# Mutating a minibinder against a TnsA domain protein

The target was a Tn7 transposase TnsA N-terminal domain-containing protein from Pseudoalteromonas, possibly a single domain of it. Its binding site was a mostly helical surface, rich in phenylalanine and leucine, with some charged side chains and a short stretch of strand.

Target sequence: MNQIVKWLTHICKIKHARIKTLINLFETSLEFDACFHFEFSPSIAAFEAQPLGYEYEFDNRTCGYTPDFLLTHTDGTQKFIEVKPQSKIADEDFRARFIEKQAIAKQDGRDLILITDLAL

Starting binder, 65 residues: QNSPTYRYGRRVAKKFLKEFVETGEDPEELKEKYLDEEKNSKNRKIIRRMMKVLIKLIRQILNLQ

Folding the sequences together gives this model.
């Protein structure tokens, strides 16, 4: 009982905005399914959500980017993951930006991988 | 991933997450409640694994240790 009251009080102090972020992240089926896909994949040793992001250049602007996940494979290699519905990957702006995002990740020795609902 | 056991576990894991969001109950205690109610050993195994993943993500997103 005291632990339950402490937990509820703590959640209220963390703010409604962070709770809304949690709801949005887990109510979309793609991110929810992706985390289980990673957990049940024997080649994946670890994964984390919302890893440290990086900057890329696009249209002479410096842009920020945070991948959806960072995977660490059992051989020690790491990959960034972007999860996106198949219906949204044809957009030209998205594709052009994604190429630049991939190039920067590669400079740091990582692949940036796109996962869609077709792969899940 | 398309197995009946996986799909069942996914449904229970989603119910677990929704109940956590609605009630704010301690997710470790909530997990044990769901596990106590599940009598099938295959189902308990997948539910435990899925809920452990969700609790880790909850702590990361809410910045809890």
């Amino acid at each position: 009982m005291n632990q339950i009251v402490k937990w509820l009080t703590h959640i209220c102090k963390i703010k409604h905005a962070r709770i809304k972020t949690l709801i949005n992240l887990f109510e979309t089926s793609l991110e929810f399914d992706a985390c289980f896909h990673f957990e049940f994949s024997p080649s994946i040793a670890a994964f984390e959500a919302q890893p440290l992001g990086y900057e890329y250049e696009f249209d002479n602007r410096t842009c920020g980017y945070t991948p959806d996940f960072l995977l660490t494979h059992t051989d020690g290699t790491q990959k960034f993951i972007e999860v996106k519905p198949q219906s949204k990957i044809a957009d030209e702006d998205f594709r052009a930006r994604f190429i630049e995002k991939q190039a920067i990740a590669k400079q740091d020795g990582r692949d940036l991988i796109l996962i869609t609902d077709l792969a899940l | 991933q398309n197995s009946p056991t996986y799909r069942y576990g996914r449904r229970v894991a989603k119910k677990f997450l929704k109940e956590f969001v609605e009630t704010g109950e301690d997710p470790e205690e909530l997990k044990e409640k769901y596990l106590d109610e599940e009598k099938n050993s295959k189902n308990r195994k997948i539910i435990r694994r899925m809920m452990k993943v969700l609790i880790k993500l909850i702590r990361q997103i809410l910045n809890l240790q």

All structures and binding effects described here were predicted, and none was measured. The binder engaged the site mainly through helices 1 and 3. Each design added one binder mutation to the baseline, meaning the best design so far, and was compared with it.

## K56→R

Binder K56, in helix 3, only grazed target F47. The K56→R mutant was predicted to bind more avidly than the baseline and was carried forward. Arginine formed a salt bridge with target E39, probably because its longer reach and broad guanidinium group suited that carboxylate.

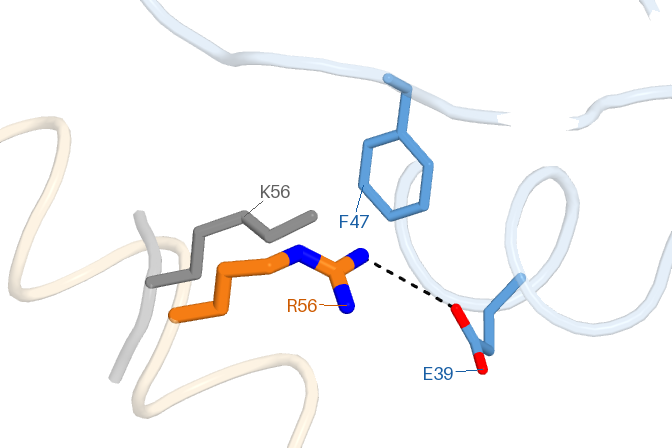
K56→R beside target E39 and F47, with the old side chain gray, the new one orange and target residues blue. Throughout, dashed lines are the polar contacts of just the one model drawn; some don't hold up in repeat predictions, and the text doesn't count them.

## I58→L

Binder I58, in helix 3, made marginal contact with target L22. The predicted effect of I58→L was weaker binding, so isoleucine stayed. Leucine rested against target L22, but other contacts rearranged, and binder L17 lost target F32. The differently branched side chain may have disturbed the surrounding fit.

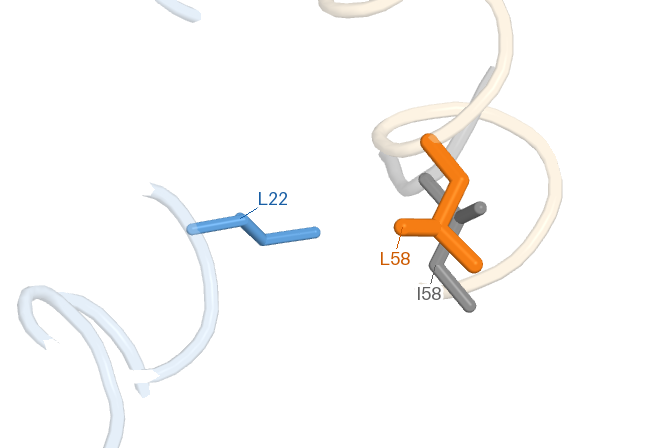
I58→L beside target L22.

## A13→Y

Binder A13, in helix 1, lightly brushed target F32 and F36. Carrying A13→Y, the binder was expected to attach far less firmly, and the mutation was dropped. No reliable bound arrangement emerged, suggesting that a tyrosine ring could not fit beside those phenylalanines.

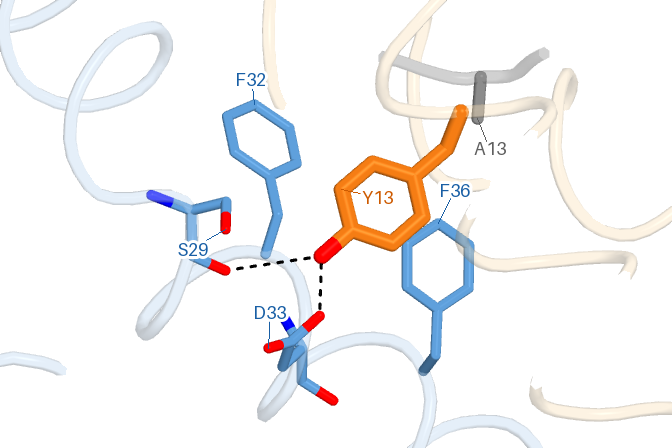
A13→Y with target S29, F32, D33 and F36.

## R56→Q

Binder R56, in helix 3, paired with target E39. The R56→Q mutant was predicted to bind less avidly, so arginine remained. Neutral glutamine lost the salt bridge and merely skimmed target F47, supporting the inference that this position benefited from a positive charge able to reach the glutamate.

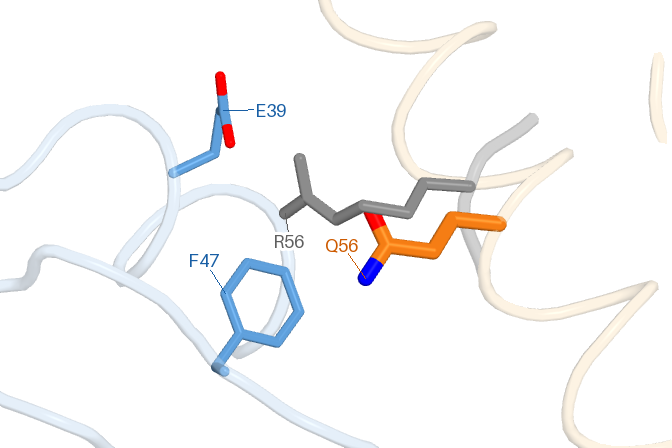
R56→Q near target E39 and F47.

## K14→M

Binder K14, in helix 1, lay against target F32. The computed effect of K14→M was weaker binding, and lysine was retained. Methionine still met target F32, but the binder shifted, losing contacts from helix 3 to target T21 and C35 while gaining others from helix 1. That repositioning may have outweighed any benefit of added hydrophobicity.

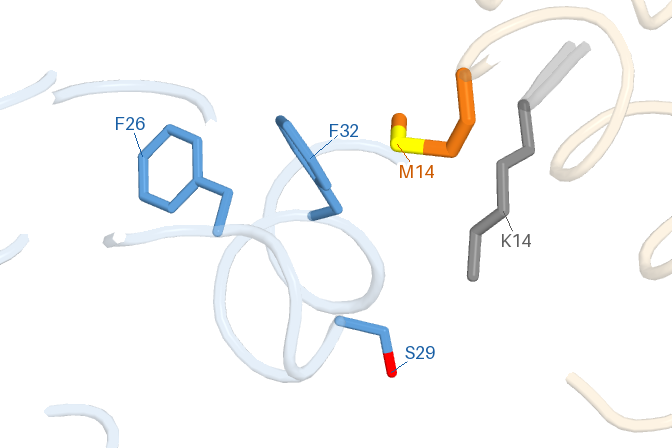
K14→M with target F26, S29 and F32.

## R10→K

Binder R10, in helix 1, touched target F32 and formed a salt bridge with target D33. With R10→K, the binder was predicted to attach more firmly, and this design became the baseline. Lysine kept both interactions and added target F36, while binder Q1 reached target F40. The slimmer cation probably fitted better beside the aromatic rings.

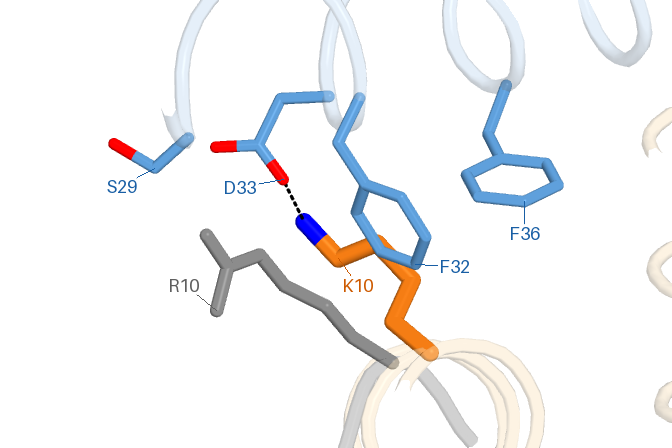
R10→K with target S29, F32, D33 and F36.

## L54→M

Binder L54, in helix 3, sat among target F26, F32 and F36. The L54→M mutant was expected to bind about as well as the baseline and was not adopted. Methionine kept target F32 and F36 but not F26, so this aromatic patch apparently tolerated a more flexible hydrophobic side chain.

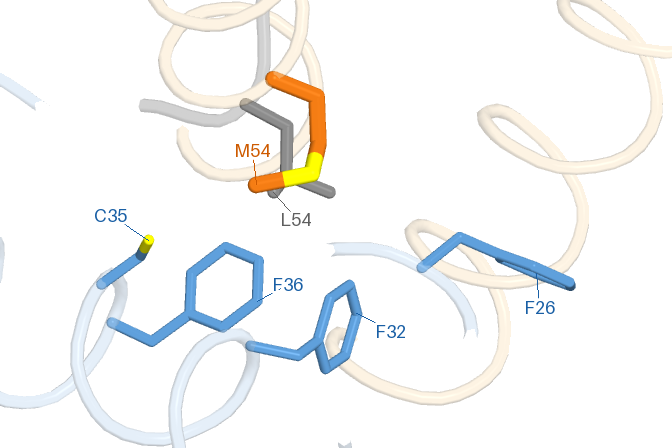
L54→M among target F26, F32, C35 and F36.

## A13→V

Binder A13, in helix 1, still lay just within reach of target F32 and F36. The predicted effect of A13→V was much weaker binding, so alanine stayed. The mutant could not be placed confidently on the target. Even valine may have been too bulky, and its β-branching also suits helices poorly.

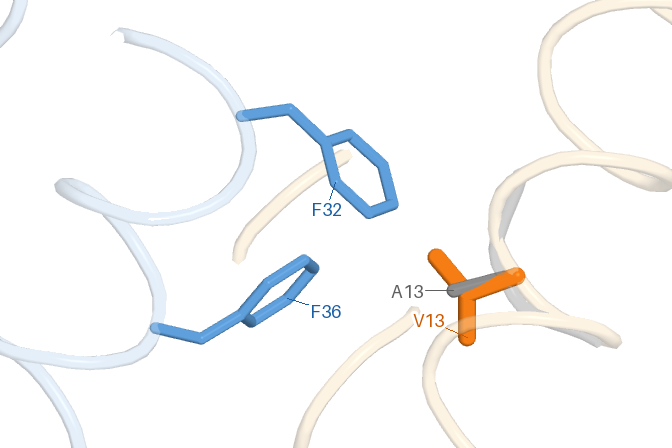
A13→V laid onto the earlier design's pose, beside target F32 and F36.

## L57→V

Binder L57, in helix 3, contacted target F26, C35 and F47. Carrying L57→V, the binder was modelled as attaching more firmly, and the mutation joined the baseline. Valine kept target C35 and F47 but released F26. Binder K14 now leaned on target F26 and hydrogen-bonded to its backbone, while binder A13 settled against target F32. The shorter side chain plausibly let helix 1 seat more closely.

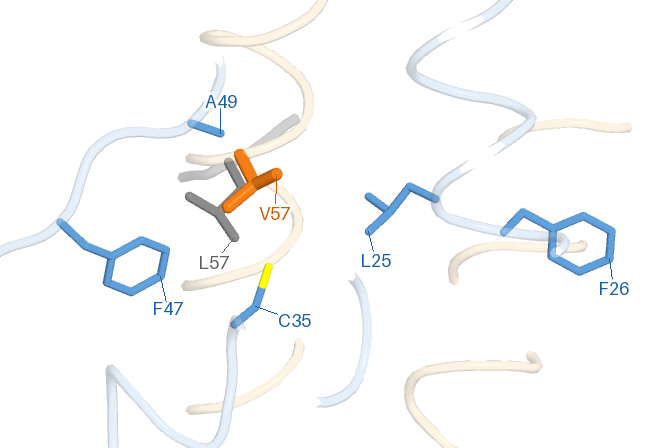
L57→V with target L25, F26, C35, F47 and A49.

## N63→D

Binder N63, in the C-terminal loop, rested against target R18. The N63→D mutant was predicted to bind much as the baseline did and was set aside. Aspartate kept the contact without forming a salt bridge, perhaps because the chain end was too mobile to hold the charges together.

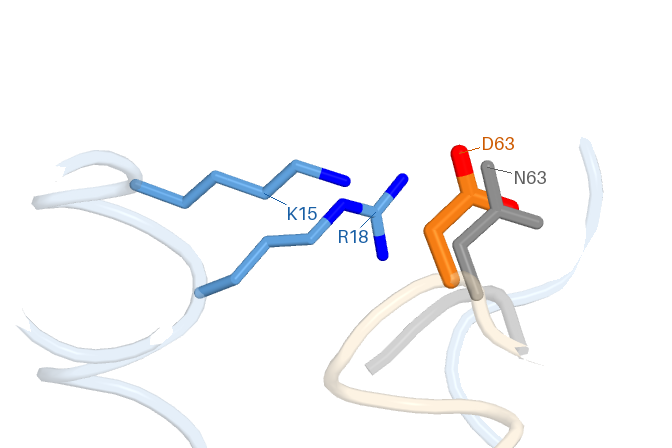
N63→D near target K15 and R18.

## E25→K

Binder E25, in a loop, had no lasting contact with the target. E25→K left computed binding about the same, and glutamate stayed. Lysine also found no steady partner, so the charge reversal was probably too far from the interface to matter.

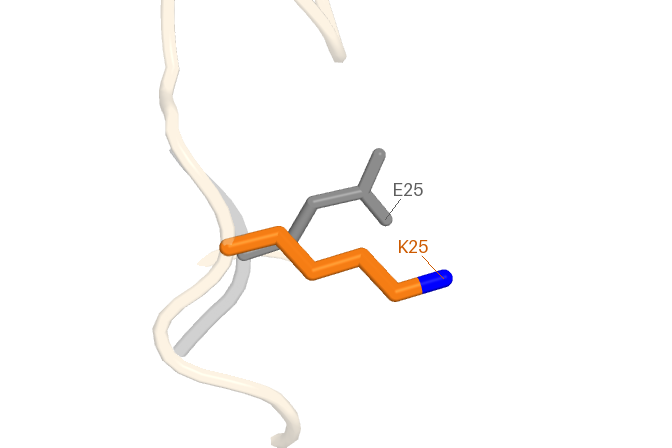
E25→K, with no target residue close enough to be drawn.

## F20→W

Binder F20, in helix 1, made only glancing contact with target I4 and L22. With F20→W, the binder was expected to attach with similar firmness, and the baseline stood. Tryptophan made no persistent target contact, suggesting a peripheral position. Binder K14 lost its interactions with target F26, and the contacts did not explain why this cost so little.

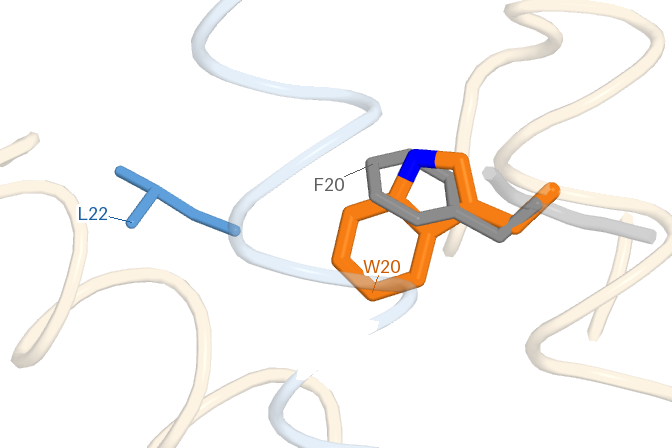
F20→W beside target L22.

## V21→I

Binder V21, in helix 1, skirted target I4 and L22. The V21→I mutant was predicted to bind about as avidly as the baseline and was not kept. Isoleucine reached target M1, I4, L22, I23 and F26, but binder A13 lost target F32. Gains at the edge may have been offset by looser seating at the centre.

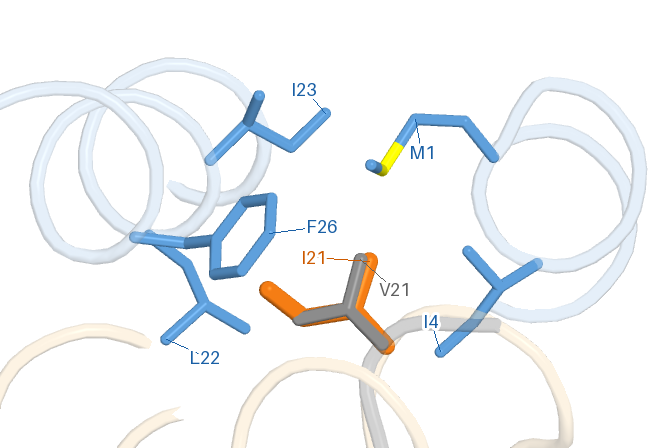
V21→I with target M1, I4, L22, I23 and F26.

## A13→L

Binder A13, in helix 1, now sat directly against target F32. The computed effect of A13→L was far weaker binding, and it was discarded. Leucine touched target F32 and F36, but hydrogen bonds to target H37 and the F26 backbone disappeared, although one to target D33 formed. The extra bulk probably wedged helix 1 out of its close fit.

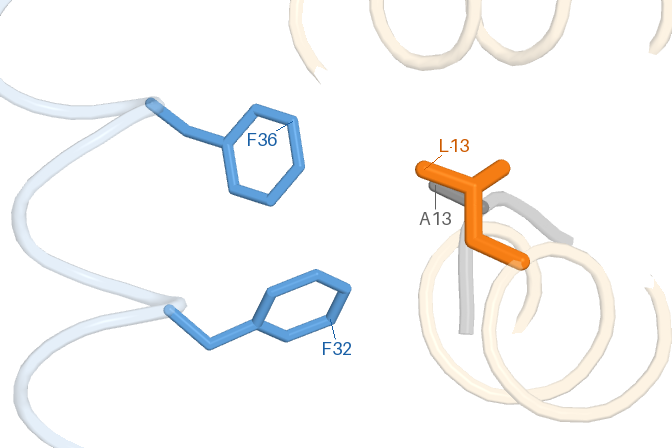
A13→L beside target F32 and F36.

## Q1→R

Binder Q1, at the N-terminus, hydrogen-bonded to target H37 and lay against target F40. Carrying Q1→R, the binder was predicted to attach about equally firmly, so glutamine remained. Arginine lost the hydrogen bond and scarcely met target F40, implying that these terminal contacts contributed little.

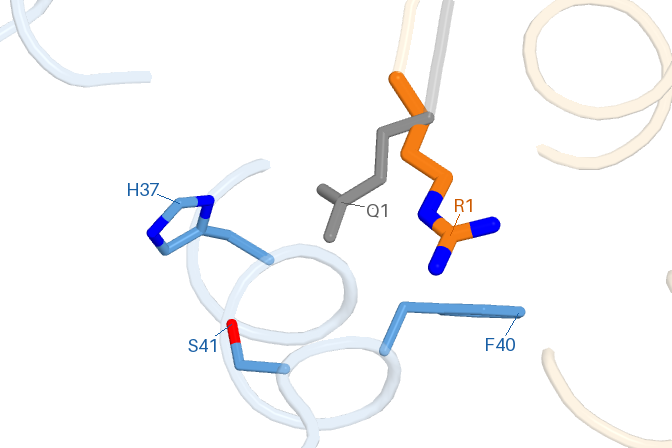
Q1→R near target H37, F40 and S41.

## K18→Y

Binder K18, in helix 1, leaned on target F26. The K18→Y mutant was expected to bind less avidly and was dropped. Tyrosine also contacted target F26, but binder K14 lost its packing and backbone hydrogen bond there. The ring may have crowded its neighbour, though the same loss was tolerated with F20→W and was at most a partial explanation.

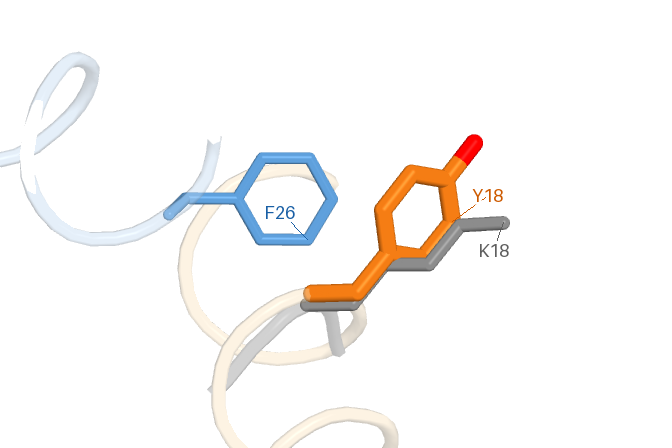
K18→Y beside target F26.

## A13→F

The methyl group of binder A13, in helix 1, rested on target F32. The predicted effect of A13→F was much weaker binding, and alanine was retained. No dependable complex was obtained. As with tyrosine, valine and leucine, the likeliest cause was lack of room against the target's aromatic rings.

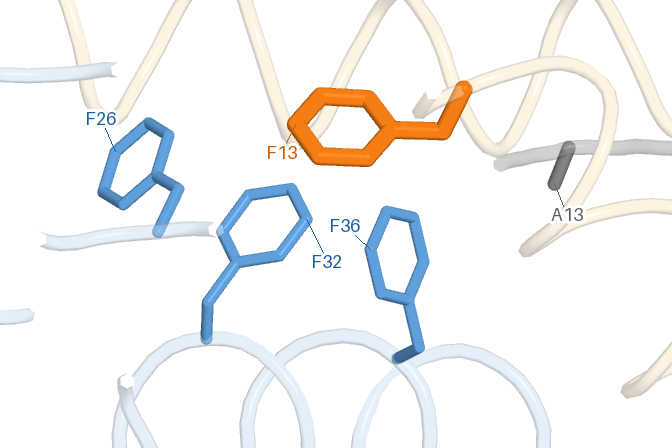
A13→F with target F26, F32 and F36.

## K56→R, R10→K and L57→V together

The best design combined these three mutations. It was predicted to bind far better than the starting binder, with a confidently modelled interface.

Final binder: QNSPTYRYGKRVAKKFLKEFVETGEDPEELKEKYLDEEKNSKNRKIIRRMMKVLIRVIRQILNLQ

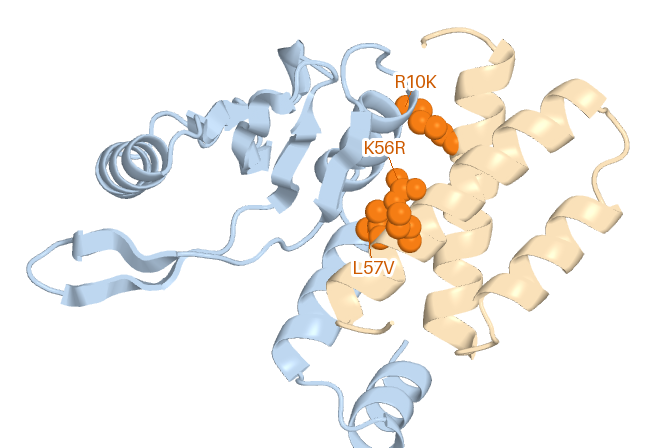
The whole final complex, with the target pale blue, the binder pale orange and side chains that differ from the start as orange spheres.

## What the target wanted from a binder

The predictions favored a hydrophobic face over target F26, F32, F36, F40 and F47. Binder Y6, L17, I46, M50, V53, L54 and V57 supplied much of it, although only the last two positions were varied. Position 54 accepted leucine or methionine, and position 57 did better with valine than leucine.

Around that face, they favored cations matched to the target's acids: lysine at binder position 10 for target D33, and arginine at position 56, alongside binder R49, for target E39. Near target F26, binder K14 and K18 were preferred to methionine and tyrosine, respectively. Binder Q60 and I61, both untested, added hydrogen bonds to the target A49 backbone and target R18.

Above all, the predictions favored keeping alanine at binder position 13, where every larger residue tried was heavily penalized. They also preferred isoleucine to leucine at position 58, while the mutations tried at binder positions 1, 20, 21, 25 and 63 made little difference. Close seating appeared to matter more than extra contacts, making added bulk against target F32 and F36 the main thing to avoid.